Target, the regulator of cell morphogenesis and NO signaling from Gammaproteobacteria (possibly a single domain): MAYRDQPLGELALSIPRASALFRKYDMDYCCGGKQTLARAAARKELDVEVIEAELAKLAEQPIEKDWRSAPAGRNH

Starting minibinder, 84 residues: PSYLRFEIKSGNIRLIMNYDKEERDAVASYEDGDEEYYAGGDSIESLKKLKNLIIKKGLEKKFSRFMSELESVIKELEIAKALQ

The two are predicted to dock like this:
Amino acid sequence: MAYRDQPLGELALSIPRASALFRKYDMDYCCGGKQTLARAAARKELDVEVIEAELAKLAEQPIEKDWRSAPAGRNH
Amino acid sequence: PSYLRFEIKSGNIRLIMNYDKEERDAVASYEDGDEEYYAGGDSIESLKKLKNLIIKKGLEKKFSRFMSELESVIKELEIAKALQ
């Protein structure tokens, strides 16, 4: 599913540091987290393709294996 | 590790928290079917509201590990804000 069709809240939860990107664009991913990226970008008159490219770069970041190292109660 | 993801699902309830210790930034959610609440960003208050929502739902014992981690993150963010 393309990023533009995903809710802001889900993107913030799935892509490390996407929350900081959304704050940069003054996009409300908390109370407005169910709105899609496309809708949020349109409300700010932003080019969703630019934001999708930035999200793709964030998603490619090397990160520590934090979610696999969590105790069983953390990963269910 | 500098980045932590904690996810737990029980029945229709899904709780998630991502905490980036390096950026001092947390994002969290509660979902129960069509009912949802997103918290985080620069709003420590929204994280506290999530904690209170879980307590109000009577779920704090069932998800005690998530609650403990959420409280710890809130305290870390409050300390970081006070030092700025």
């Amino acid at each position: 599913m393309a990023y533009r069709d995903q809710p802001l809240g889900e993107l913030a939860l799935s892509i490390p540091r996407a929350s900081a990107l959304f704050r940069k664009y003054d996009m409300d991913y908390c109370c407005g987290g169910k709105q899609t990226l496309a809708r949020a970008a349109a409300r700010k008159e932003l080019d969703v393709e630019v934001i999708e490219a930035e999200l793709a770069k964030l998603a490619e970041q090397p990160i520590e294996k934090d979610w696999r190292s969590a105790p069983a109660g953390r990963n269910h | 590790p500098s980045y932590l993801r904690f996810e737990i699902k029980s029945g229709n309830i899904r709780l998630i928290m991502n905490y980036d210790k390096e950026e001092r930034d947390a994002v969290a959610s509660y979902e129960d079917g069509d009912e949802e609440y997103y918290a985080g960003g620069d709003s420590i208050e929204s994280l506290k509201k999530l904690k209170n929502l879980i307590i109000k739902k009577g779920l704090e014992k069932k998800f005690s590990r998530f609650m403990s981690e959420l409280e710890s993150v809130i305290k870390e963010l409050e300390i970081a804000k006070a030092l700025q």

The binder initially lays its four-stranded sheet across target L13, with an acidic patch facing target R17 and R23. All structures and outcomes here come from computational prediction, not from an assay. Each mutant is made from, and compared with, the best design so far, called the incumbent. Residues belong to the binder unless marked as the target's.

## Mutant 1: I8H/D25R

With I8H/D25R, computed binding goes down. D25, on strand 3, hydrogen-bonds to target S19 and forms a salt bridge with target R23, whereas I8 has no stable contact. The mutant cannot be placed reliably, but an arginine at 25 would plausibly repel target R23.

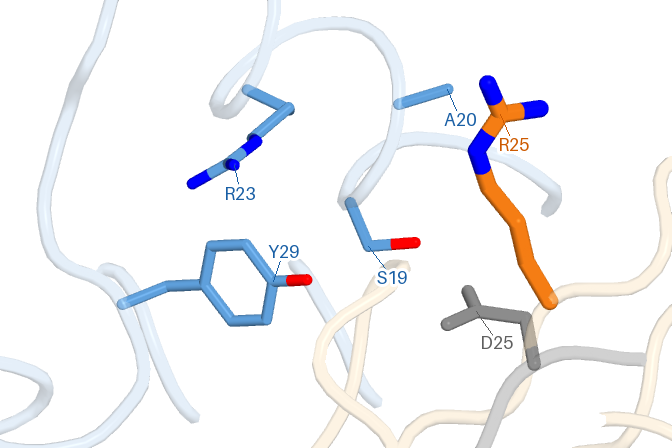
D25R near target S19 and R23, with the old side chain gray, the new one orange and target residues blue. Each close-up shows one of several predicted models, with close polar atoms joined by dashes; the text follows the consensus of the predictions, so the two can differ.

## Mutant 2: A28N/E31R

Computed binding falls sharply for A28N/E31R. Both sites are on strand 3, where A28 only grazes target L13 and E31 has no consistent partner. No dependable pose emerges, and these sparse contacts do not explain the loss.

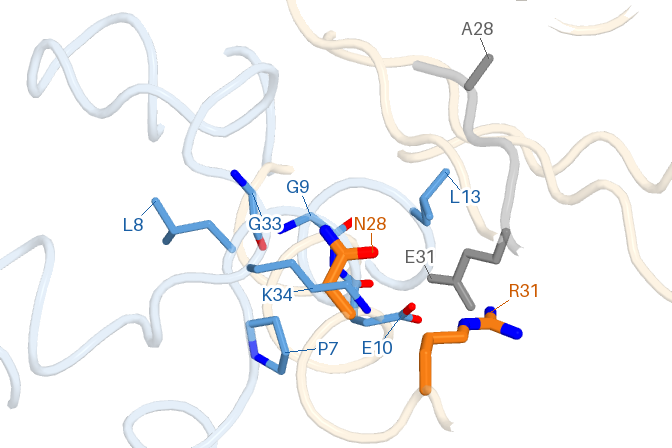
A28N/E31R overlaid on the earlier pose, with target E10, L13 and K34.

## Mutant 3: V27K/G40L

V27K/G40L lowers computed binding greatly. V27, on strand 3, rests against target A12, L13 and Y29, while loop residue G40 skims target Y29 and C30. The mutant's placement is uncertain. Burying a lysine in this nonpolar patch is probably costly, though the bulky leucine may also contribute.

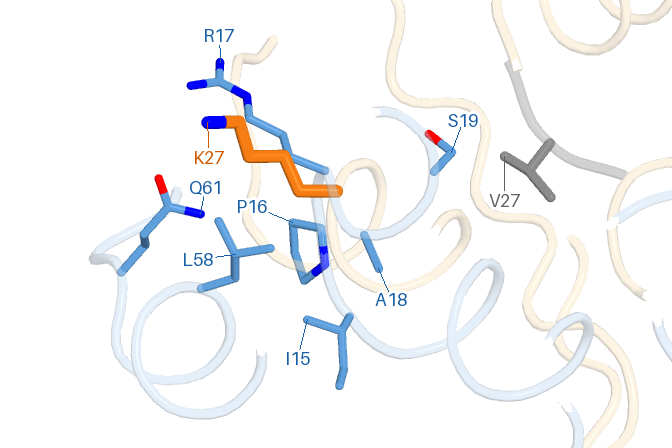
V27K overlaid on the earlier pose, with target I15, P16 and R17.

## Mutant 4: Y3K/S29L

Y3K/S29L brings computed binding down. Y3, on strand 1, packs against target P16, and S29, on strand 3, lightly touches target L13. Lysine may forfeit the ring-on-proline packing, or leucine may crowd the interface; there is no trustworthy pose to check either idea.

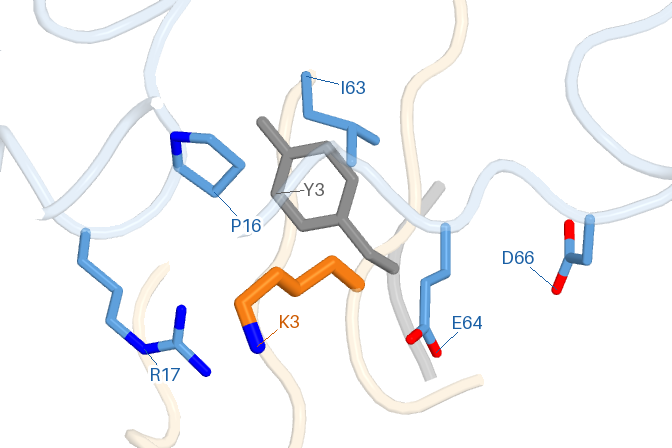
Y3K with target P16, R17 and I63.

## Mutant 5: A28D/E36K

For A28D/E36K, computed binding drops steeply. A28 has only marginal contact with target L13, as does E36, on strand 4, with target K34. The new complex is poorly defined, but repulsion between the two lysines and aspartate's low strand propensity are both possible causes.

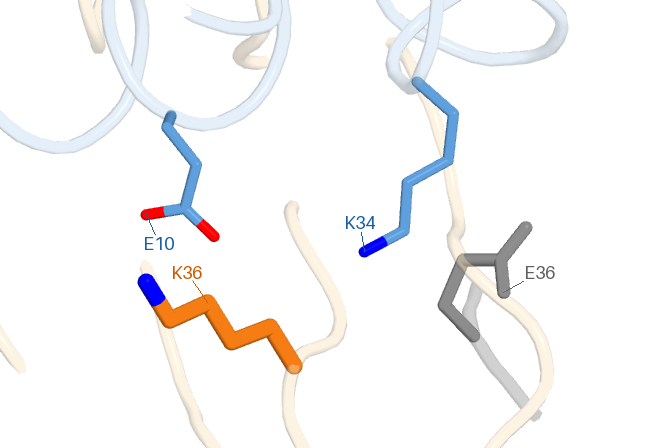
E36K overlaid on the earlier pose, with target E10 and K34.

## Mutant 6: Y3H/G40V

Y3H/G40V raises computed binding greatly, and this mutant replaces the starting design as the incumbent. H3 keeps the contact with target P16, adds target I63 and makes a main-chain hydrogen bond with target E64. V40 packs against target Y29, which glycine hardly reached.

The pose shifts: L4 and the R5 backbone also engage target E64, E23 meets target A20, and D42 leaves target R23. Added nonpolar packing and backbone pairing probably help, but neither mutation can be credited alone.

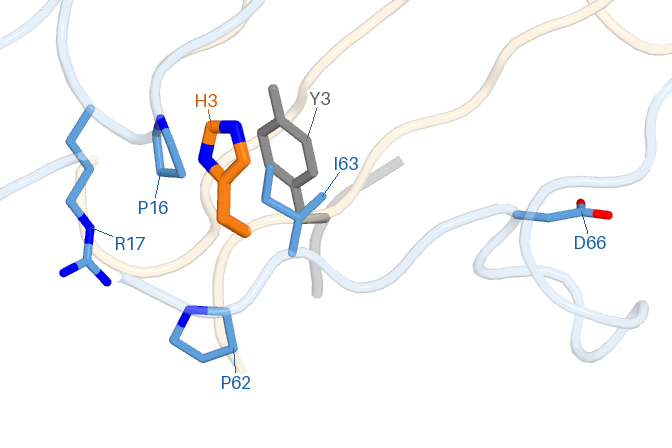
Y3H with target P16, R17 and I63.

## Mutant 7: R5H/N18V

Computed binding is essentially unchanged by R5H/N18V, so the incumbent stays. R5 and N18, on strands 1 and 2, each hydrogen-bond to the backbone of target L13, and both bonds disappear. In a shifted pose, H5 pairs with the main chain of target D66 and R68 and lies against target W67, while P1 and S2 engage target E64. These gains may offset the losses, which include H3 against target P16.

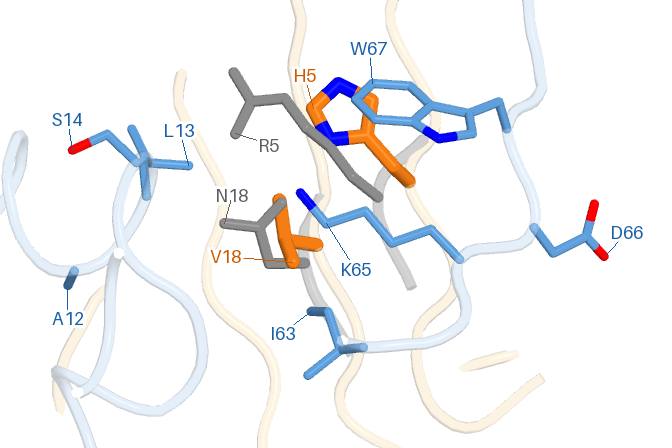
R5H/N18V with target L13, D66 and W67.

## Mutant 8: E23T/G41N

E23T/G41N sends computed binding far down. Of these two loop residues, T23 still touches target R17 but loses target A20, and N41 gains packing on target Y29. Removing an acid near the target's arginines may hurt, as may replacing a flexible glycine.

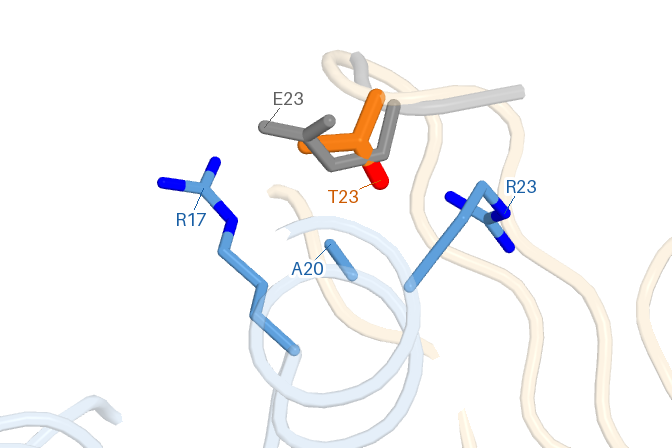
E23T with target R17, A20 and R23.

## Mutant 9: R5Y/A28W

With R5Y/A28W, computed binding declines heavily. R5 bonds to the backbone of target L13, packs against target I63 and pairs with target E64 and D66 through its main chain; A28 is peripheral. No reliable pose results, so a poor fit of either aromatic ring remains conjecture.

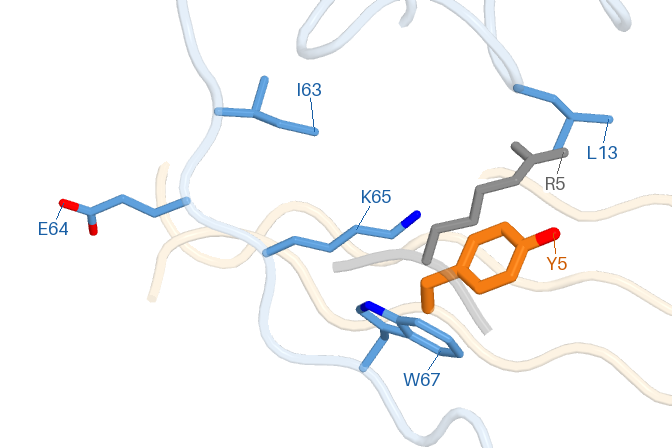
R5Y with target L13, I63 and E64.

## Mutant 10: R5K/F6H

R5K/F6H causes a large fall in computed binding and leaves the pose unresolved. Lysine keeps the charge of R5 but may not reproduce its hydrogen bond to target L13. Next along strand 1, F6 packs against target W67, a role that the more polar histidine probably fills less well.

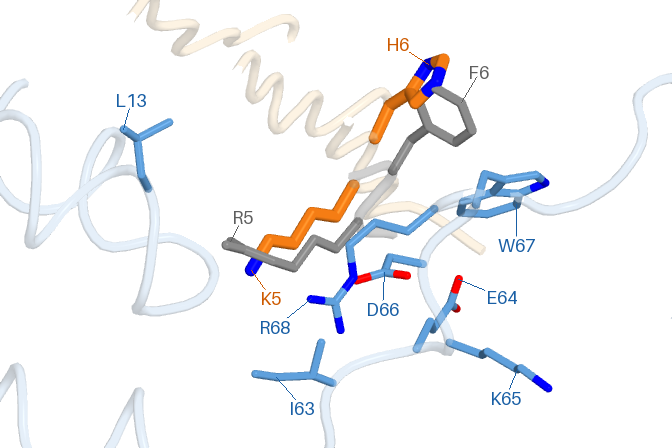
R5K/F6H with target L13, I63 and W67.

## Mutant 11: H3Y/E36V

Computed binding goes up with H3Y/E36V, which becomes the incumbent and retains V40. The restored Y3 packs against target P16 and R17, giving up histidine's contacts with target I63 and E64. V36 keeps the backbone hydrogen bond to target K34. Elsewhere, P1 gains target E64, E22 and E23 lose target R17, and Y38 loses target L13.

Valine may stabilize strand 4, although its effect cannot be separated from the reversion. The earlier gain evidently survives without H3.

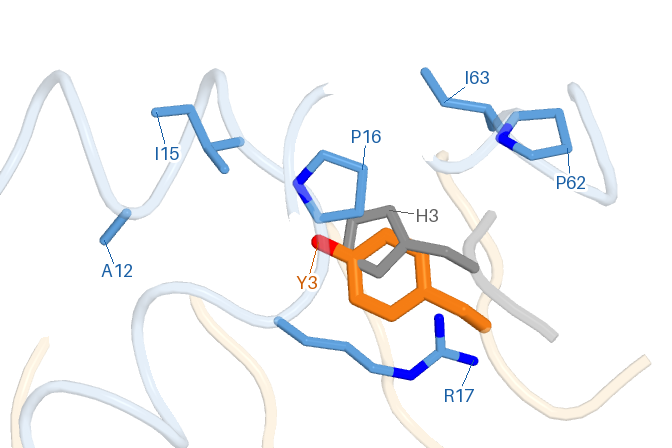
H3Y with target P16, R17 and I63.

## Mutant 12: V40G/R65E

V40G/R65E reduces computed binding. Glycine gives up most of the contact with target Y29, and position 65, on helix 2, no longer rests on target A70. The binder shifts, with Y3 and L4 trading target R17 and W67 for target K65 and D66. The result fits a useful role for V40, but the charge reversal could also be responsible.

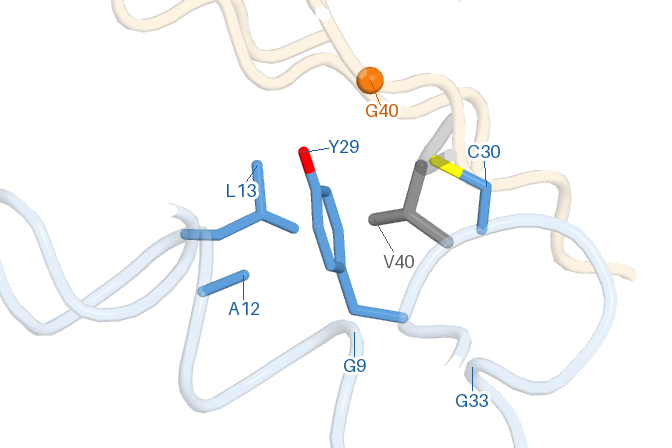
V40G with target Y29 and C30.

## Mutant 13: G41N/E69F

Computed binding is lower for G41N/E69F. N41, like glycine, only brushes target Y29. On helix 2, position 69 moves from target W67 to target R68, while N18 gains a bond to the backbone of target A12. Both mutants containing G41N lose ground, suggesting that this loop prefers glycine, though neither tests it alone.

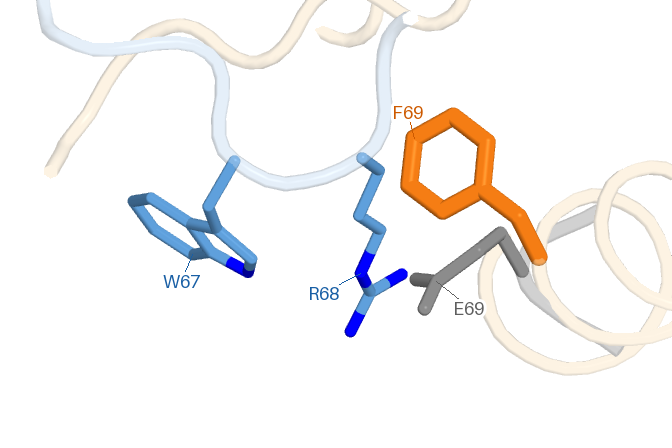
E69F with target W67 and R68.

## Mutant 14: S29A/S72M

After S29A/S72M, computed binding is much lower. In the incumbent, S29 packs against target L13, whereas S72, on helix 2, makes no lasting contact. The mutant has no dependable placement, and the contacts do little to explain so large an effect.

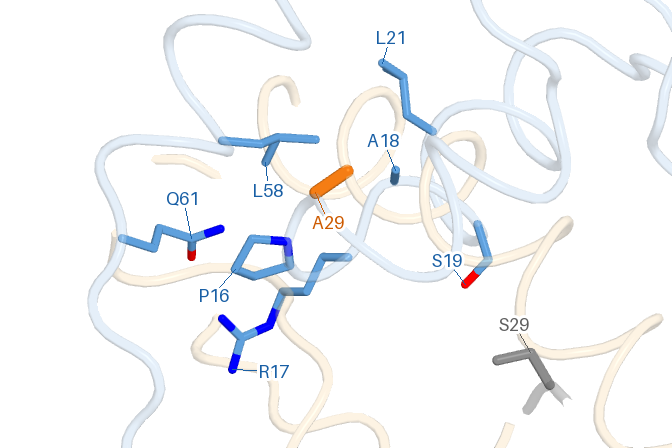
S29A overlaid on the earlier pose, with target P16, R17 and S19.

## Mutant 15: R65K/V73S

R65K/V73S cuts computed binding severely. Both helix 2 positions disengage, losing the packing on target A70 and a faint contact with target W67, respectively. The shifted pose restores the salt bridge from E22 to target R17, but separates R5 from target I63 and brings E31 near the like-charged target E10. Serine may also weaken the helix's packing within the binder.

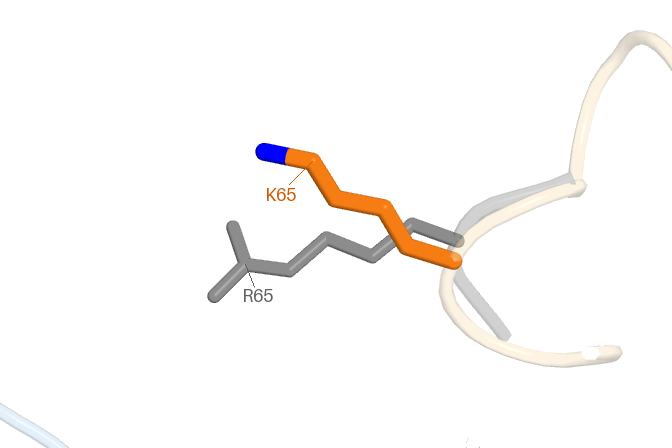
R65K with the old binder overlaid on the new pose and no target residue near enough to draw.

## Mutant 16: E7A/D20W

Computed binding plunges with E7A/D20W. E7, on strand 1, scarcely reaches target R68, but D20, on strand 2, forms a salt bridge with target R17. Although the new pose is uncertain, exchanging that acid for a bulky neutral ring seems the likelier cause.

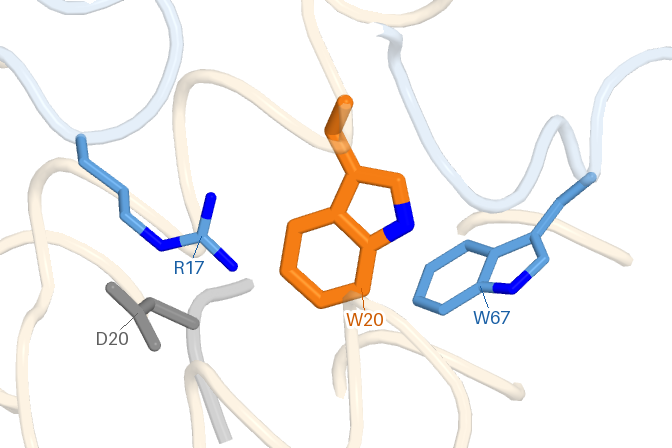
D20W overlaid on the earlier pose, with target R17 and W67.

## Final design and target preferences

Mutant 11 is the best design, with computed binding far above the start and a confidently predicted interface. Because position 3 reverts, its net change is E36V/G40V.

Final sequence: PSYLRFEIKSGNIRLIMNYDKEERDAVASYEDGDEVYYAVGDSIESLKKLKNLIIKKGLEKKFSRFMSELESVIKELEIAKALQ

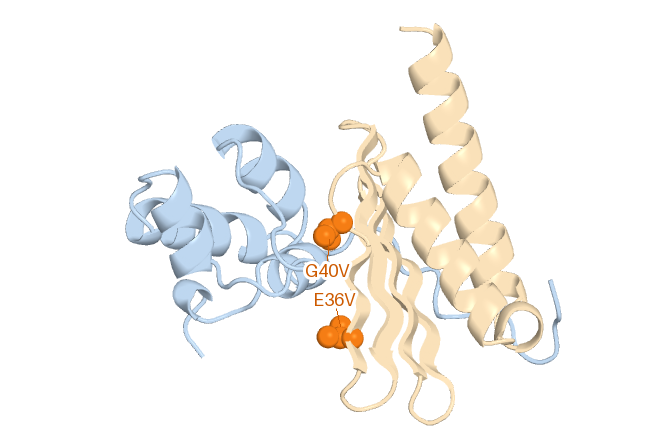
The final complex, with the target pale blue, the binder pale orange and the changed side chains, V36 and V40, as orange spheres.

The predictions favor a compact, uncharged sheet surface: I16, V27 and S29 around target L13, with V40 against target Y29. Beside it, Y38 covers target G9, E10, G33 and K34, and position 36 bonds to target K34 through the backbone without needing an acid. Acids are favored at 20, 23 and 25, facing target R17 and R23.

Along strand 1, the favored arrangement has a ring at 3 against target P16, main-chain pairing from R5 to target K65 and W67, and nonpolar L4 and F6 joining M17 around target W67. On helix 2, R65 meets target A70 and E69 meets target W67.

Since all mutations come in pairs, single-site rules are tentative. The predictions disfavor charge in the nonpolar patch, removal of the acids at 20, 23 or 25, and replacement of A28 or G41, even though those two make little contact with the target.